# Reading a nanobody interface with a Dps family protein

The target is a DNA-binding ferritin-like protein (Dps family) from Actinomycetes: MSALIEKVVGDIGEKKRWQQYRARVRELPPGHRTAVEALERYLLRRGAITEGGVLVDLHEELVGTFEQAASRGTPIGEVVGADPVRFAEVLLGGYAAGEWIAGERQRLVAAFAAAQAQDGAAS

The starting binder is a nanobody: EVQLQASGGGLVQAGGSLRLSCAASRSITFILLSGWYRQAPGKQRELVASINSRGYTNYPDSVKGRFAISRDNAENTVYLQMNSLKPEDTAVYYCNTIAASYREFWGQGTQVTVSS

A model of the two together, with the target as the first chain:
């Protein structure tokens, strides 16, 4: 298991699901497998998901999408479109990744409101 | 081509419930994400619920615990159950579905009005 996966997926059940995901990827047709592996690399390095169960859920969605495309004879270009980064970000948008970022934005805004109040009180 | 029909809005007293429906005119293949958004007058459209192809759901804090999104694939319909409604939930509610290759479908709005 790569160093990135070991940092996030720690639970025995999550590790088992990840290995099953890897096996599913290996069974894809060569073009579909290459696409999933490239998307997996992007998603892992994007780093938006810190919960192992959620990370596995995302990748099970990813491989399931390409399994369905393969079974229907759908070319990978019709699945991902012209912009695979946008495709990956749409997948991420269905998980807590957006909530995490929104929470951090909110924290920053609140911190600056507090700092400005302290600054105004000192002057 | 594919049409989303949002329905189920109406007038309800605070504390009440409504169930919104978003029916697709036909099956949409390779759905990535479906969602409900709302827009009150003078405000930006905001997400209130999303559900992905695996049934993973997501909600902002303002509605978490009160709203529930679900999907019925046999009926090509996404639902929003809204409980413990408050006057601040008053808005036009829109559904959407995003499918592979960024095919994005929006329903027309349905008005929800919560009286105090």
């Amino acid at each position: 298991m790569s160093a990135l996966i070991e940092k996030v997926v720690g639970d025995i059940g999550e590790k088992k699901r990840w290995q099953q995901y890897r096996a599913r990827v290996r069974e894809l047709p060569p073009g579909h497998r290459t696409a999933v592996e490239a998307l997996e690399r992007y998603l892992l390095r994007r780093g938006a998901i810190t919960e192992g169960g959620v990370l596995v859920d995302l990748h099970e969605e990813l491989v399931g999408t390409f399994e369905q495309a393969a079974s229907r004879g759908t070319p990978i270009g019709e699945v991902v479109g012209a912009d695979p980064v946008r495709f990956a970000e749409v997948l991420l948008g269905g998980y807590a990744a957006g909530e995490w970022i929104a929470g951090e934005r909110q924290r920053l805004v609140a911190a600056f409101a507090a700092a400005q109040a302290q600054d105004g009180a000192a002057s | 081509e594919v049409q989303l029909q949002a329905s189920g809005g109406g007038l309800v007293q605070a504390g009440g419930s409504l169930r919104l429906s978003c029916a697709a005119s036909r099956s949409i293949t390779f759905i990535l994400l479906s969602g409900w958004y709302r827009q009150a007058p003078g405000k930006q459209r905001e997400l209130v619920a999303s559900i992905n192809s695996r049934g993973y759901t997501n909600y902002p804090d303002s509605v978490k615990g009160r709203f529930a999104i679900s999907r019925d694939n046999a009926e090509n319909t996404v639902y929003l159950q809204m409980n413990s409604l408050k006057p601040e939930d008053t808005a036009v509610y829109y559904c959407n579905t995003i499918a592979a290759s960024y095919r994005e479908f929006w329903g027309q709005g349905t008005q929800v009005t919560v009286s105090s």

The site is mostly helical, with acidic target residues (Asp57, Glu60, Glu61) alongside hydrophobic ones (Val79, Phe87, Val90). Numbering is sequential along each chain, not by an antibody scheme. Mutations are always in the binder, and the residues they touch belong to the target.

All structures and effects come from computational prediction, not measurement. Each variant is compared with the reference, the best design so far.

## CDR1 and CDR2 along the helices

Problem: Phe30 rests against target Gln68, Ala69, Arg72 and Thr74, and Leu32 against Phe87 and Val90. Does Phe30Tyr/Leu32Met damage binding?

Solution: It doesn't; predicted binding is about the same, and the reference stays. Tyr30 hydrogen-bonds to Thr74 but leaves Arg72, while Met32 adds Leu91.

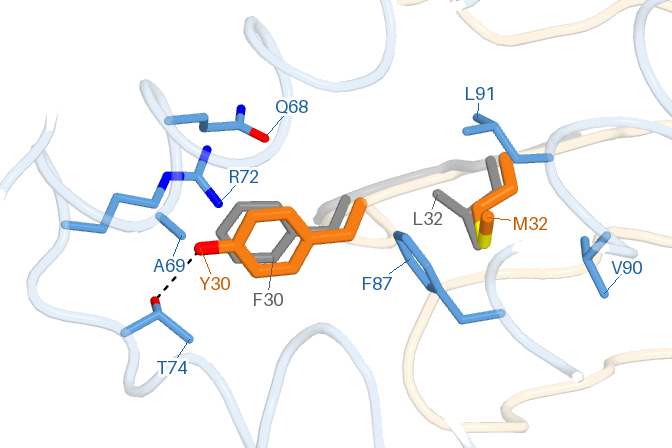
Phe30Tyr/Leu32Met near Thr74 and Phe87, with old side chains gray, new ones orange and target residues blue. Here and below, any dashes link polar atoms that lie close in one sampled model; a bond that most other predictions lack is treated as absent in the text.

Problem: Asn52 and Ser53 hydrogen-bond to target Glu61, and Asn52 also to Tyr95. Does Asn52Tyr/Ser53Tyr gain or lose affinity?

Solution: It loses predicted affinity. No reliable pose emerges, but two rings may be too bulky here.

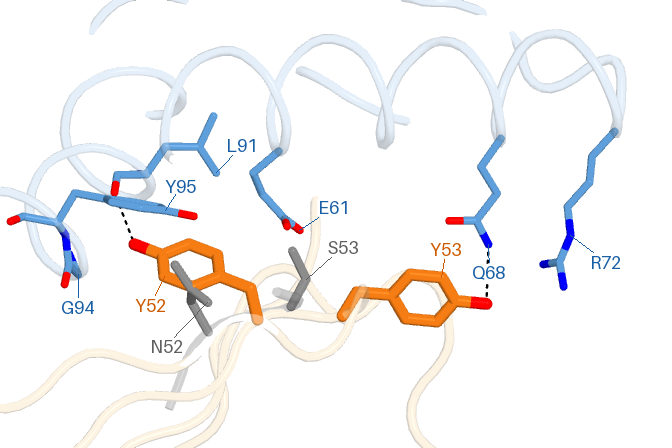
Asn52Tyr/Ser53Tyr near target Glu61 and Tyr95.

Problem: Asn52 bonds to target Glu61 and Tyr95, Arg54 pairs with Glu60, and Tyr102 lies against Asp83, Arg86 and Phe87. What would you expect from Asn52Glu/Arg54Asn/Tyr102Lys?

Solution: Much weaker predicted binding, with an uncertain pose. Losing a salt bridge and bringing like charges together could both contribute.

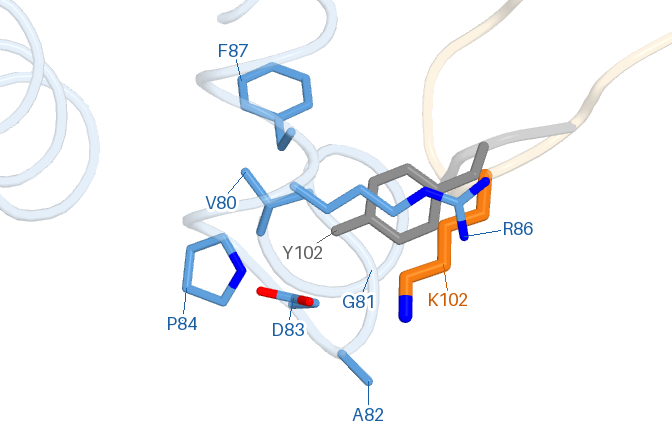
Tyr102Lys, overlaid on the reference pose, near target Asp83 and Arg86.

Problem: Phe30 sits by target Gln68 and Ala69, and Tyr56 covers Val54 and Tyr95. Does Phe30Trp/Tyr56Asp compromise recognition?

Solution: Yes, predicted recognition suffers badly. The binder cannot be placed reliably, though Asp56 plausibly sacrifices packing and repels target Asp57.

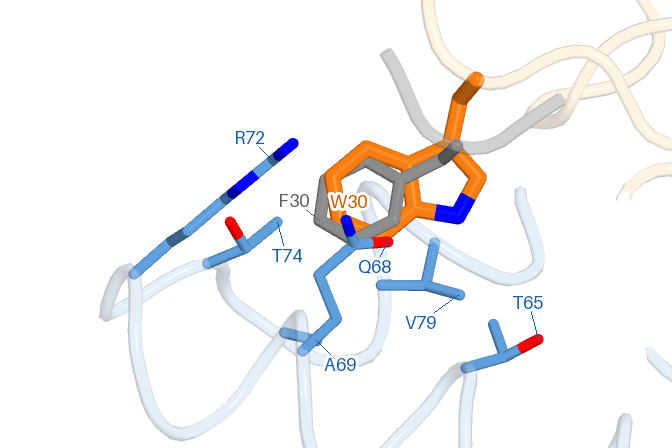
Phe30Trp near target Gln68, Ala69 and Arg72.

## The acidic patch and the CDR3 contact

Problem: Tyr56 touches target Val54 and Tyr95, while Ser101 bonds to the backbone of Glu78 and Val79. How would binding shift with Tyr56Arg/Ser101Ala?

Solution: It is predicted to strengthen, and this becomes the reference. Arg56 keeps its packing and adds a salt bridge to Asp57, while Ala101 retains the Val79 bond. Either mutation could be responsible.

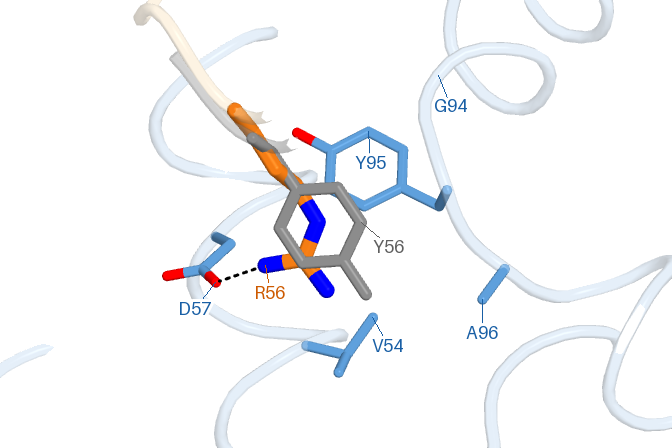
Tyr56Arg near target Val54, Asp57 and Tyr95.

Problem: Asn58 only grazes target Gly94, Tyr95, Ala96 and Glu99. Does Asn58Gly damage binding?

Solution: It does; predicted binding suffers. Gly58 makes no lasting contact and may loosen the binder's backbone.

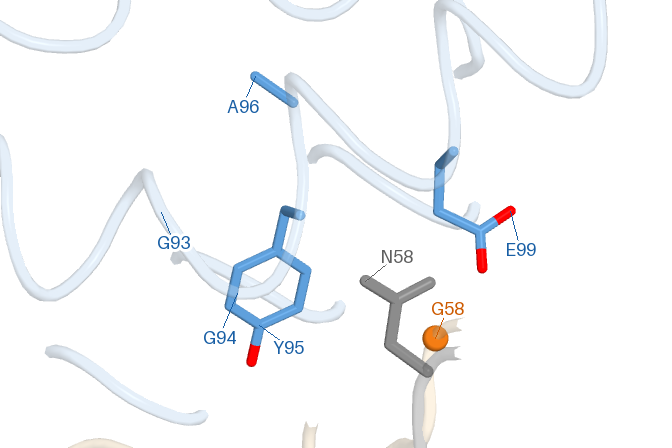
Asn58Gly near target Gly94 and Tyr95.

Problem: Ala100 leans on target Val79. Does Ala100Thr gain or lose affinity?

Solution: It loses computed affinity. Thr100 still meets Val79, but binder Phe30 and Leu33 lose contacts, suggesting that the branched side chain displaces the nanobody.

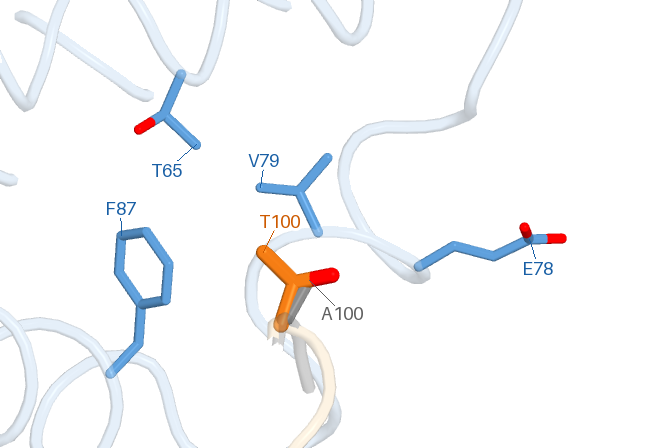
Ala100Thr near target Glu78 and Val79.

Problem: Tyr102 bonds to the target backbone at Val80 and Asp83, with Arg86 and Phe87 among its packing partners. What should Tyr102Leu do?

Solution: It strengthens predicted binding and is carried forward. Leu102 gives up those bonds but still touches Asp83, Arg86 and Phe87, while binder Ala101 gains a backbone bond to Glu78. Leucine may let the loop settle better.

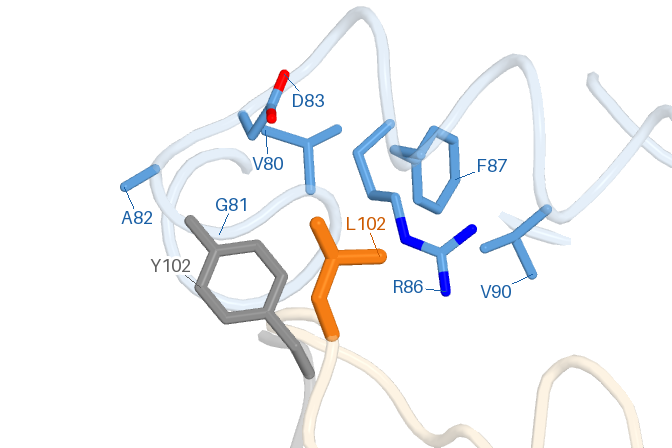
Tyr102Leu near target Asp83, Arg86 and Phe87.

Problem: Phe30 now meets target Thr65, Gln68 and Ala69, and Ala100 meets Val79. Does Phe30Lys/Ala100Asp compromise recognition?

Solution: Yes, severely, in the prediction. Lys30 approaches the likewise positive Arg72, and Asp100 only skims Glu78 and Val79. Charge seems a poor substitute for nonpolar packing here.

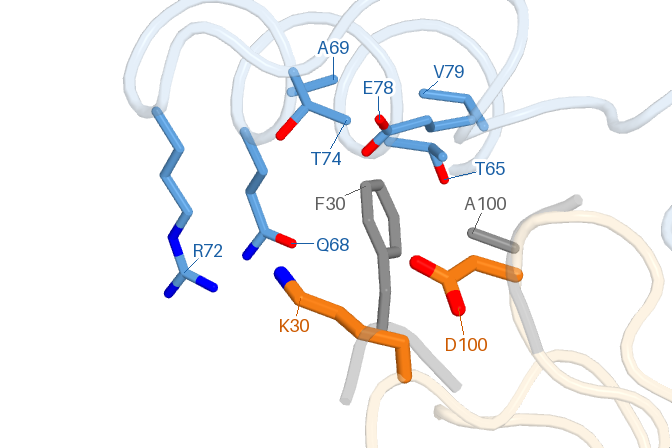
Phe30Lys/Ala100Asp near target Arg72, Glu78 and Val79.

Problem: Asn58 bonds to the target backbone at Tyr95, and Ala101 at Glu78 and Val79. How would binding shift with Asn58Met/Ala101Ile?

Solution: It is predicted to weaken sharply, leaving no dependable pose. Methionine lacks asparagine's bonding amide, and isoleucine may crowd the paired backbones.

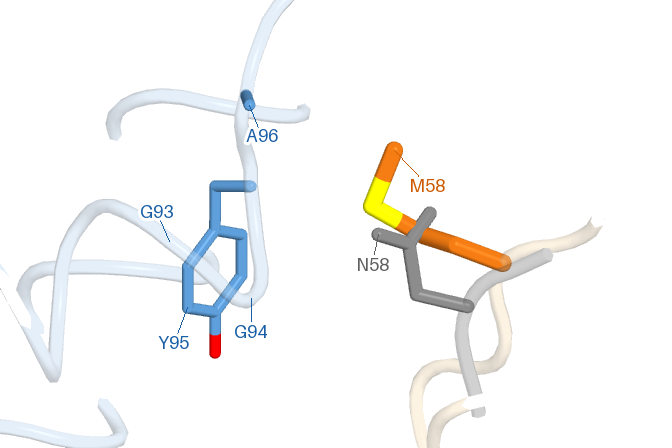
Asn58Met near target Gly94 and Tyr95.

## Around target Glu61

Problem: Ser53 now only brushes target Glu61. Does Ser53Pro damage binding?

Solution: It does; modelled binding weakens. Pro53 makes the same faint contact, so the contacts offer no explanation.

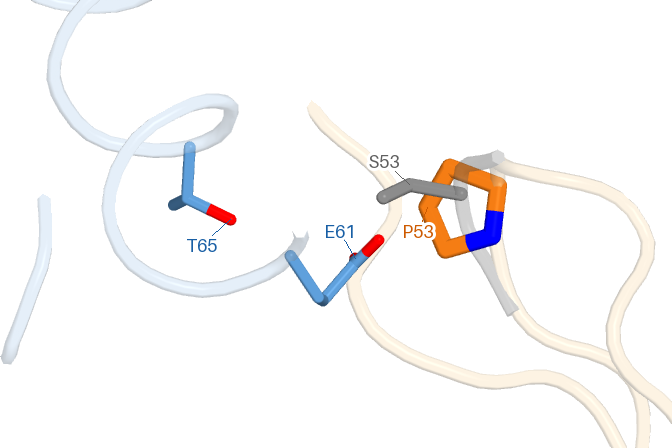
Ser53Pro near target Glu61 and Thr65.

Problem: Ser53 brushes target Glu61, Arg56 pairs with Asp57, and Ala100 touches Val79. Does Ser53Pro/Arg56Tyr/Ala100Gly gain or lose affinity?

Solution: It gains predicted affinity and becomes the reference. Pro53 rests on Glu61, Tyr56 hydrogen-bonds to Asp57 while covering Val54 and Tyr95, and Gly100 scarcely reaches Val79. Since proline alone is unfavorable, the gain probably depends on one or both companions.

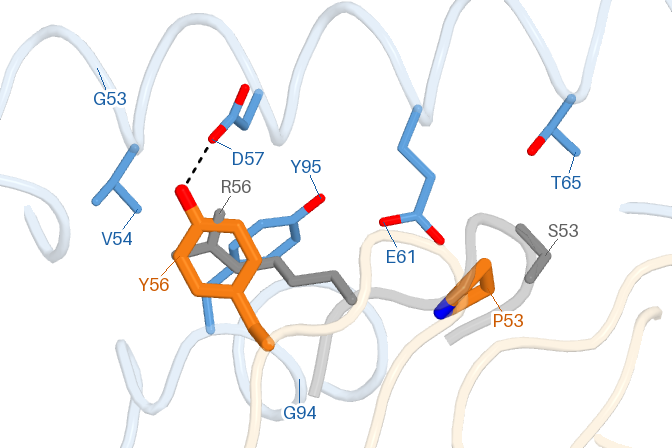
Arg56Tyr/Ser53Pro near target Asp57, Glu61 and Tyr95.

## The hydrophobic patch and its rim

Problem: Leu32 lies against target Phe87 and Val90. What would you expect from Leu32Pro?

Solution: Weaker predicted binding. Pro32 holds no stable contact, probably because it cannot reach the patch.

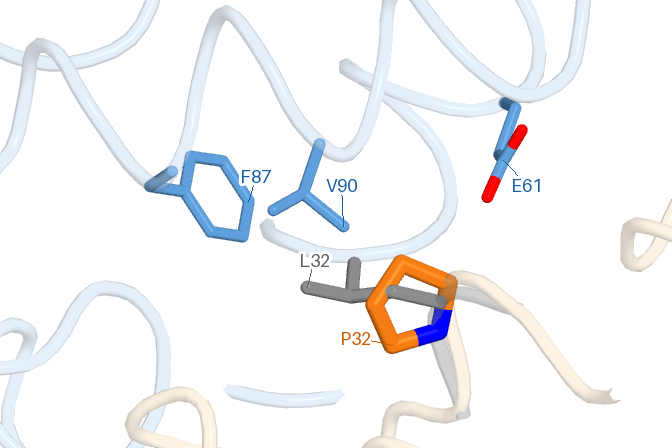
Leu32Pro near target Phe87 and Val90.

Problem: Ile98 touches target Val90, and Leu102 touches Arg86, Phe87 and Val90. Does Ile98Val/Leu102Tyr compromise recognition?

Solution: Yes, computed recognition declines. Tyr102 bonds to the backbone of Val80, Asp83 and Phe87, but both positions lose packing against Val90, and binder Ala101 loses its Glu78 bond. The new bonds apparently cannot compensate.

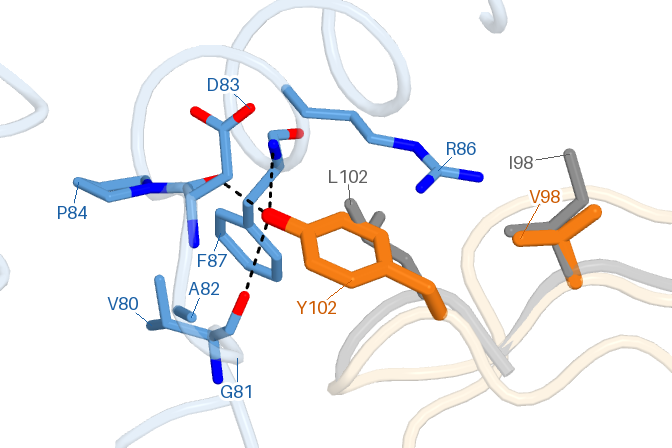
Leu102Tyr/Ile98Val near target Asp83, Arg86 and Phe87.

Problem: Phe30 contacts target Gln68, Ala69 and Thr74. How would binding shift with Phe30Trp alone?

Solution: It is predicted to weaken. Trp30 trades Thr74 for Thr65 and Arg72, and binder Asn58 loses its bond to Gly94. The larger ring may nudge the whole binder.

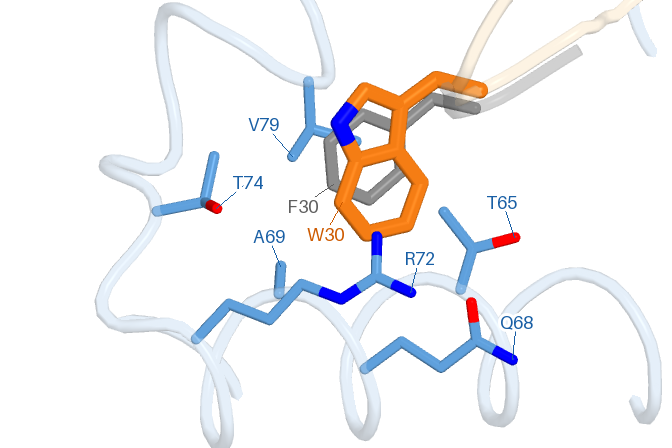
Phe30Trp near target Thr65, Arg72 and Thr74.

Problem: Leu32 touches target Phe87 and Val90, and Ala101 pairs with the backbone of Glu78 and Val79. Does Leu32Met/Ala101Trp damage binding?

Solution: It does; predicted binding suffers greatly. Met32 adds Leu91, while Trp101 packs more widely but loses the Glu78 bond. Met32 is tolerated alongside Tyr30, so bulk at 101 is the likelier cause.

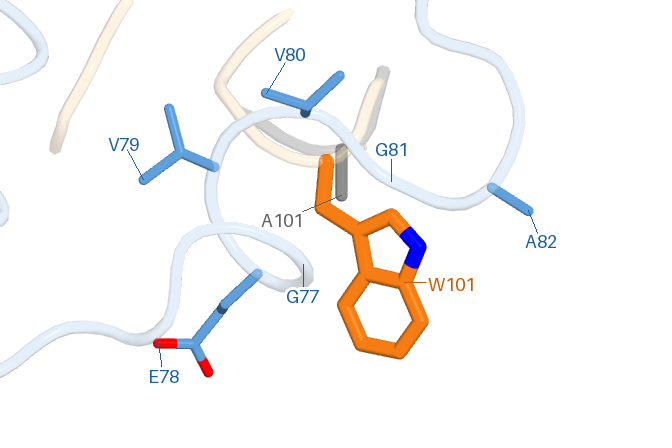
Ala101Trp near target Glu78, Val79 and Gly81.

Problem: Leu32 sits on target Phe87 and Val90, and Tyr56 bonds to Asp57. Does Leu32Trp/Tyr56Phe gain or lose affinity?

Solution: Predicted affinity falls steeply. Trp32 leaves Val90 and reaches Thr65 and Leu91, while Phe56, lacking a hydroxyl, loses Asp57. Either change could matter.

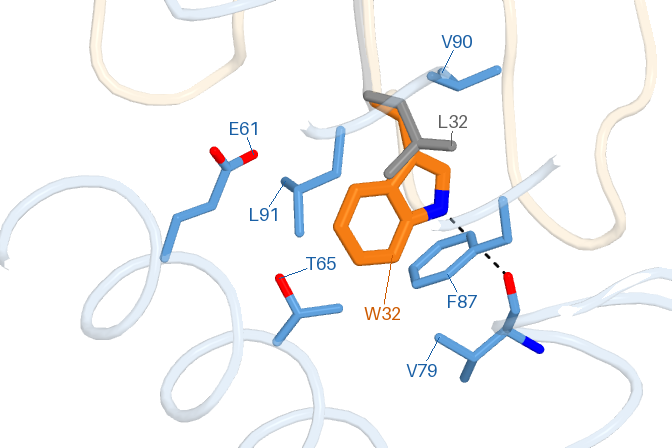
Leu32Trp near target Phe87, Val90 and Leu91.

## What this target wants

The best design carries Ser53Pro/Ala100Gly/Ser101Ala/Tyr102Leu and is predicted to bind far better than the start, with a confidently modelled interface: EVQLQASGGGLVQAGGSLRLSCAASRSITFILLSGWYRQAPGKQRELVASINPRGYTNYPDSVKGRFAISRDNAENTVYLQMNSLKPEDTAVYYCNTIAGALREFWGQGTQVTVSS

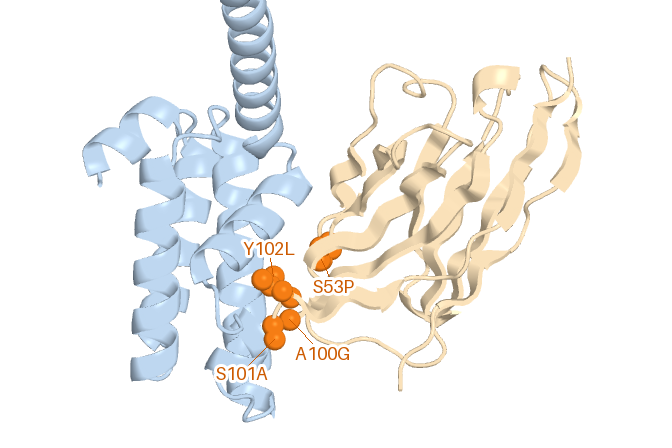
The final complex, with the target pale blue, the binder pale orange and side chains that differ from the start as orange spheres.

The predictions favor medium-sized hydrophobic side chains around target Phe87 and Val90, supplied by binder Leu32, Ile98 and Leu102. Binder position 30 suits phenylalanine, and perhaps tyrosine. Positions 100 and 101 do best when small, probably so that CDR3 can pair with the target backbone at Glu78 and Val79.

In CDR2, the favored design sets Arg54 against target Asp57 and Glu60, with a side chain at 56 that both packs and bonds to Asp57, either tyrosine or arginine. Binder Asn52 and Asn58 hydrogen-bond to the backbone of target Gly94. Pro53 is favored only in the company of Tyr56 and Gly100.

The predictions disfavor binders with tryptophan at 30, proline at 32, glycine at 58 or extra bulk at 100 and 101. Combinations that put acidic side chains beside the target's own also fare poorly.